# Shaping a minibinder for the copper chaperone PCu(A)C

The starting design is an 82-residue helical minibinder that sits against strands and loops of PCu(A)C, a copper chaperone from Rhodanobacteraceae.

Target: MMIRTLPLWLAGLLLVGGAHATQAEHIHASKAWIRLLPGNLPAGAFVALENSGDQPASLHSGQSPAYGEVMLHKSSTEGGMGRMQMVDNMPVPAHGKAALSPGGYHLMLMNAQHPVKVGDTVTIGLQFSDGSVLNTDFIVRPANTIDGSEPPPTPGTDQSGH

Starting design: DIEEILFGYYEQMLEALEKGDEEEFLELLEEAMEFVDKNIDDPELKKDLIKVLEIIEEMFKSGKITSPDLRTYFEDIFFMLQ

The binder's helix 4 lies across the target's Arg35 and Leu37, reaching a patch of methionines. Helix 3 rests on the target loops around Pro38 and Asn144, while helix 1 touches target Met81.

All structures and outcomes here are computed, with nothing measured at the bench. Mutations are always in the binder, and each design is built on and compared with the running best, initially the starting design.

## Helix 3 and the flanking contacts

Does a design with glutamine in place of Leu14 and tyrosine in place of Met59 outperform the running best? No, it is predicted to bind less well. Met59 packed on target Asn144, while Leu14 had no steady target contact. The new pose is uncertain, so contacts cannot explain the loss.

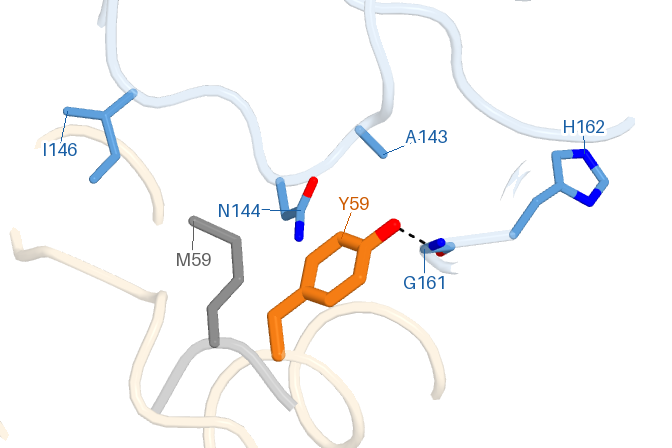
Tyrosine in place of Met59 near target Ala143, Asn144 and Ile146, with the old side chain gray, the new one orange and target residues blue. These views use one predicted model apiece and draw its polar contacts as dashes; the text counts only contacts that most of the models share.

Is affinity gained or lost with methionine in place of Lys51 and alanine in place of Tyr73? Much is lost in the prediction, and no reliable pose emerges. Lys51 rested on target Pro38. Tyr73 covered target Arg35 and Leu37 and hydrogen-bonded to the Ala143 backbone. Removing that ring is a plausible cause, though neither mutation is tested alone.

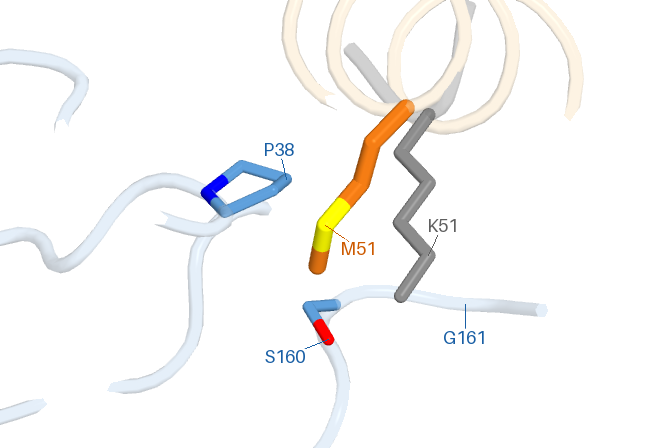
Methionine in place of Lys51 near target Pro38, with the variant laid onto the earlier pose.

Would tyrosine in place of Phe7 and valine in place of Ile55 be a gain or a loss? A predicted loss, again with an uncertain pose. Phe7 lay on target Met81 and Gly82, and Ile55 spanned target Pro38, Ala143 and Asn144. Valine may be too short to bridge those loops, or the tyrosine hydroxyl may be unwelcome.

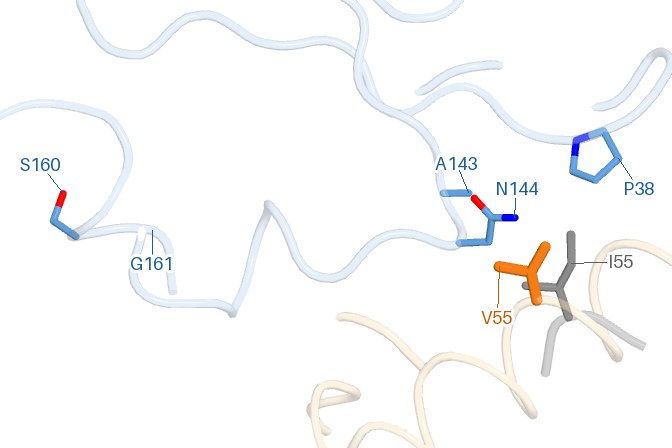
Valine in place of Ile55, with target Pro38, Ala143 and Asn144.

How do valine in place of Phe7 and serine in place of Pro68 change binding? They leave predicted binding about as it is. Valine gives up target Gly82 but keeps Met81, and serine only grazes target Pro102 and Gly103, as proline did. A ring at position 7 appears dispensable.

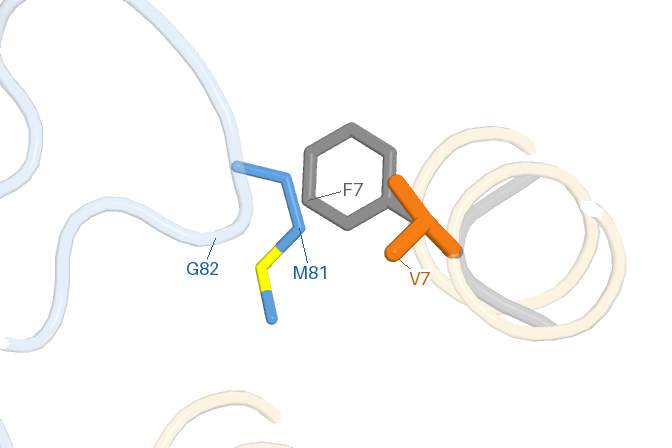
Valine in place of Phe7, with target Met81 and Gly82.

## Helix 4 and the loop around target Ser75

Do glutamate in place of Lys51 and lysine in place of Arg71 weaken or strengthen the association? Neither, according to the model. Glutamate still packs on target Pro38, suggesting that charge matters little there. Arg71 hydrogen-bonded to target Ser75 and touched Thr77, whereas lysine simply leans on Ser75.

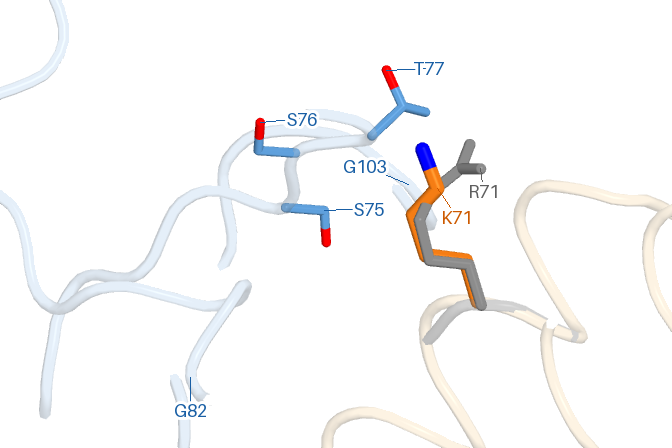
Lysine in place of Arg71, with target Ser75, Ser76 and Thr77.

Is it deleterious to put glutamine in place of Arg71 and phenylalanine in place of Tyr73? No, the pair is predicted to help, and becomes the running best. Glutamine shifts the hydrogen bond from target Ser75 to the Ser76 backbone. Phenylalanine loses the bond to target Ala143 but still covers Arg35 and Leu37, so the ring probably matters more than the hydroxyl. The binder's Pro68 also settles onto target Pro102.

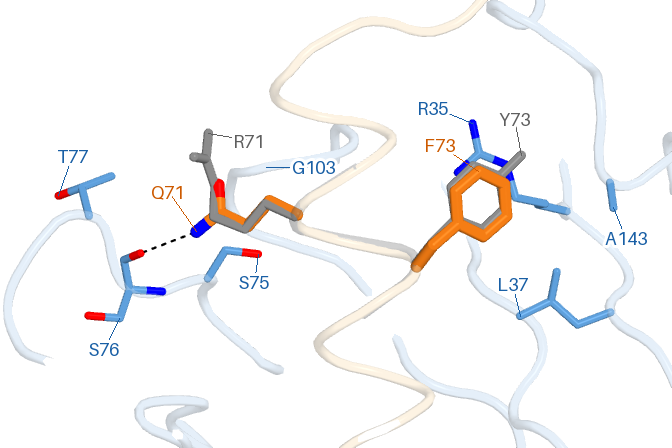
Phenylalanine in place of Tyr73 and glutamine in place of Arg71, with target Arg35, Leu37, Ser75 and Ser76.

Does a design with isoleucine in place of Pro68 and arginine in place of Glu75 beat the running best? No, its predicted binding is far worse, and it has no dependable pose. Pro68 packed on target Pro102, and Glu75 hydrogen-bonded to target Ser75. A long cation may suit that spot poorly, but isoleucine could also be responsible.

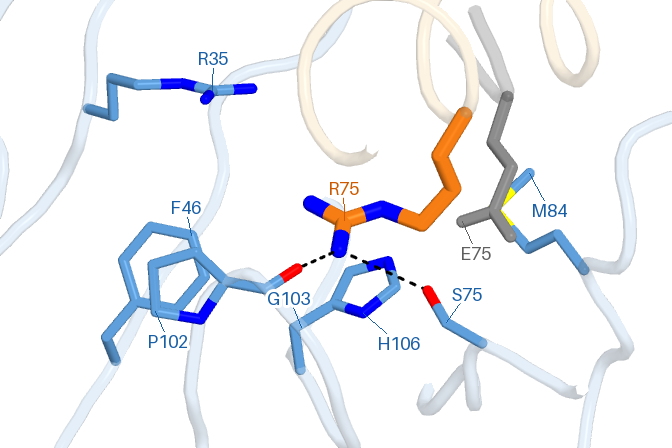
Arginine in place of Glu75, with target Ser75, Met84 and His106.

Does affinity rise or fall with valine in place of Glu58 and glutamine in place of Glu75? It falls in the model. Valine loses a glancing contact with target Asn144, while glutamine keeps the bond to target Ser75 and adds packing on Met84. Elsewhere, the binder's Ile55 leaves target Asn144, and its Phe79 trades target Pro42 for His73. The missing negative charge at position 75 may contribute.

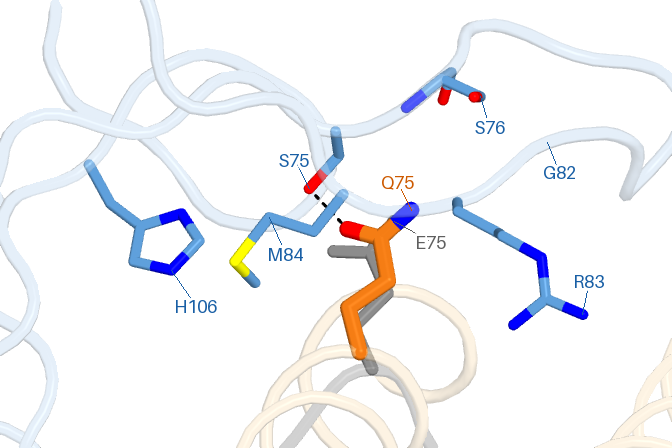
Glutamine in place of Glu75, with target Ser75, Met84 and His106.

Would valine in place of Phe7, aspartate in place of Leu49 and tryptophan in place of Pro68 help or hurt? Together they hurt predicted binding. Valine keeps target Met81, and aspartate, like leucine, only brushes target Leu41, which the binder's Val52 now leaves. Tryptophan swaps target Pro102 for Thr77 and Gly103. Since valine was tolerated earlier, the bulky ring and the new charge are likelier suspects.

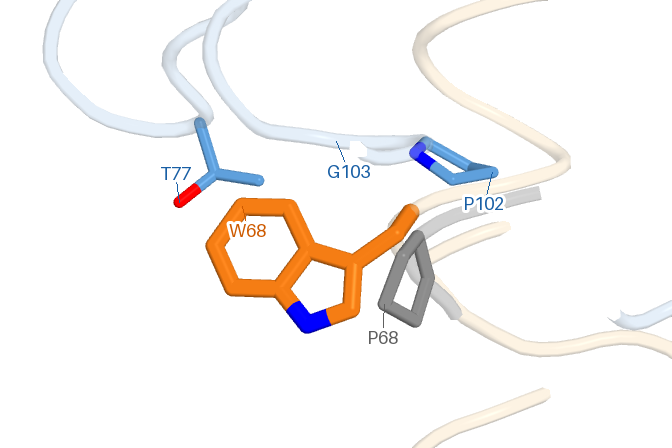
Tryptophan in place of Pro68, with target Thr77, Pro102 and Gly103.

What happens to binding with tyrosine in place of Phe7, lysine in place of Glu75 and glutamate in place of Asp76? It erodes in the prediction. Tyrosine retains target Met81, and glutamate retains target Leu37. Lysine abandons target Ser75 for His73, Lys74, Met84 and His106, and the binder's Gln71 loses its bond to target Ser76. Lysine's wider reach may not repay the lost grip on the serines.

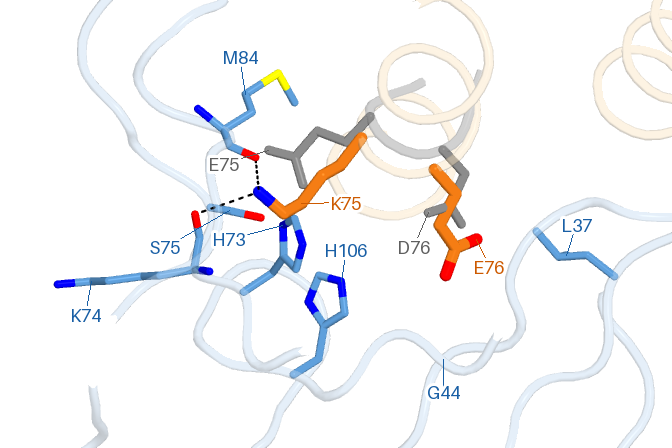
Lysine in place of Glu75 and glutamate in place of Asp76, with target Leu37, His73, Lys74, Ser75 and His106.

## The methionine patch, Arg35 and the neighboring loops

Does tyrosine in place of Phe79 loosen or tighten the association? Neither, by prediction. The ring stays on target Pro42, Met108 and Met110, exchanging Met84 for Met71. Flexible methionines pack well against aromatic rings, and the hydroxyl seems to add nothing.

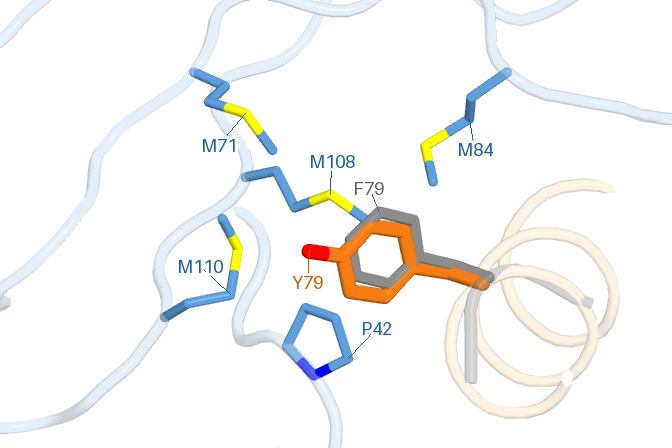
Tyrosine in place of Phe79, with target Pro42, Met71, Met84, Met108 and Met110.

Is asparagine in place of Asp69 harmful? No, it improves predicted binding and is carried forward. Asp69 formed a salt bridge with target Arg35, whereas asparagine only skims Arg35, Pro102 and Ile146. The binder's Asp76 takes up the bridge, and its Thr72 gains packing on target Pro102. Perhaps Arg35 is better served by an acid farther along the helix.

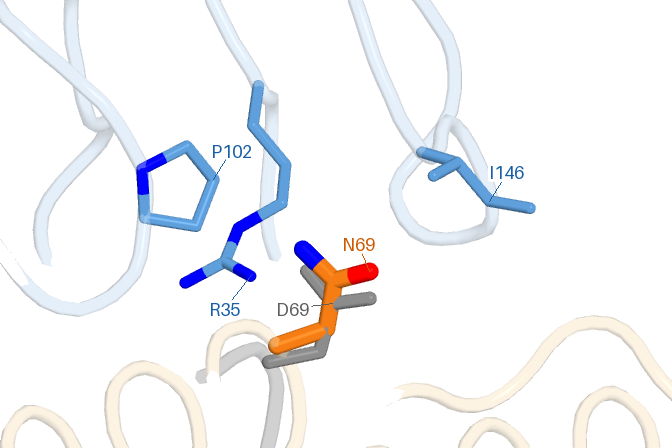
Asparagine in place of Asp69, with target Arg35, Pro102 and Ile146.

Does a design with leucine in place of Ala32, arginine in place of Lys64 and leucine in place of Phe78 outperform the running best? Yes, in the model, and all three are kept. Arginine repeats lysine's contacts, hydrogen-bonding to the target's Asn144 backbone and packing on Ile146. Positions 32 and 78 have no steady target contact before or after, so the contacts leave this gain unexplained.

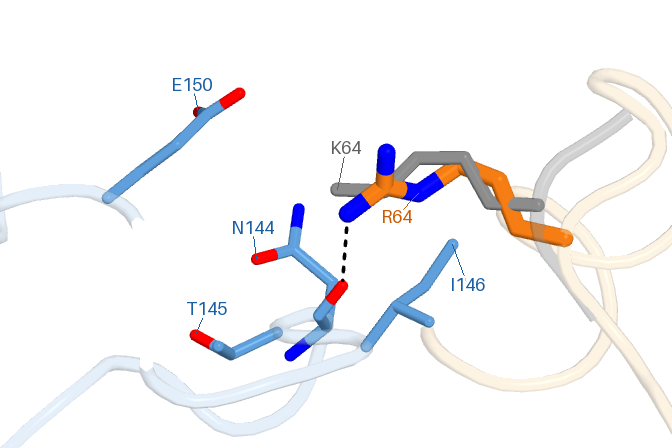
Arginine in place of Lys64, with target Asn144, Thr145 and Ile146.

Is affinity gained or lost with aspartate in place of Glu75 and serine in place of Met80? It is gained in the prediction, and both mutations stay. Aspartate keeps the negative charge and the bond to target Ser75, packing on His73 instead of Met84. Serine gives up most of methionine's contact with target Leu41 and Pro42. The shorter side chains may let helix 4 seat more comfortably, though their effects cannot be separated.

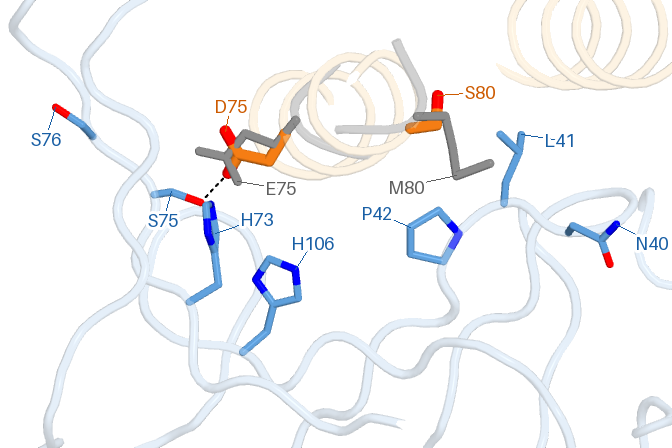
Aspartate in place of Glu75 and serine in place of Met80, with target Leu41, Pro42, His73 and Ser75.

Would aspartate in place of Thr72 and lysine in place of Asp76 be a gain or a loss? A predicted gain, making this the running best. Asp72 loses threonine's bond to the target's Gly103 backbone but stays on Phe46 and Pro102 and takes over the Arg35 salt bridge. Lys76 keeps target Leu37 and the His106 hydrogen bond, and extends to Pro42 and Met108. The binder's Asn69 now hydrogen-bonds to target Arg35 and the Ile146 backbone. Moving the acid plausibly frees position 76 to cover more nonpolar surface.

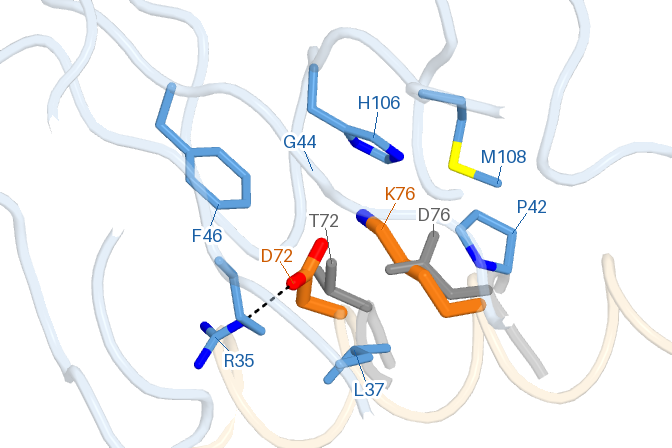
Lysine in place of Asp76 and aspartate in place of Thr72, with target Arg35, Leu37, Phe46, His106 and Met108.

## The interface as a whole

That last design is the overall best, predicted to bind far better than the start, with a confidently modelled interface.

Final design: DIEEILFGYYEQMLEALEKGDEEEFLELLEELMEFVDKNIDDPELKKDLIKVLEIIEEMFKSGRITSPNLQDFFDKILFSLQ

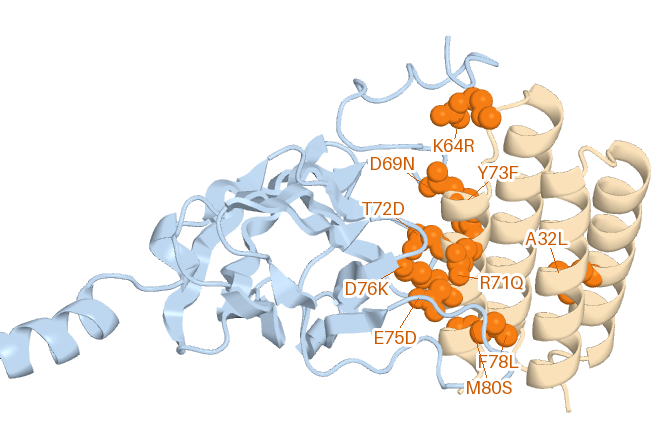
The final complex, with the target pale blue, the binder pale orange and side chains that differ from the start as orange spheres.

The predictions favor a binder anchored by helix 4, with aromatic rings at position 73, over target Arg35 and Leu37, and at 79, on the methionine patch. Target Arg35 is best met by the binder's Asp72 with neutral Asn69 alongside, while Lys76 reaches target His106 and Met108. The favored design also has glutamine at 71, an acid at 75 and a small residue at 80. On the flank, the binder's Ile55, Met59 and Arg64 hold the loop around target Asn144.

The predictions argue against removing the ring at 73, dropping the negative charge at 75, enlarging 68, shortening 55, or placing tyrosine at 7 or 59. Each of those changes came with other mutations, so these cautions remain inferences.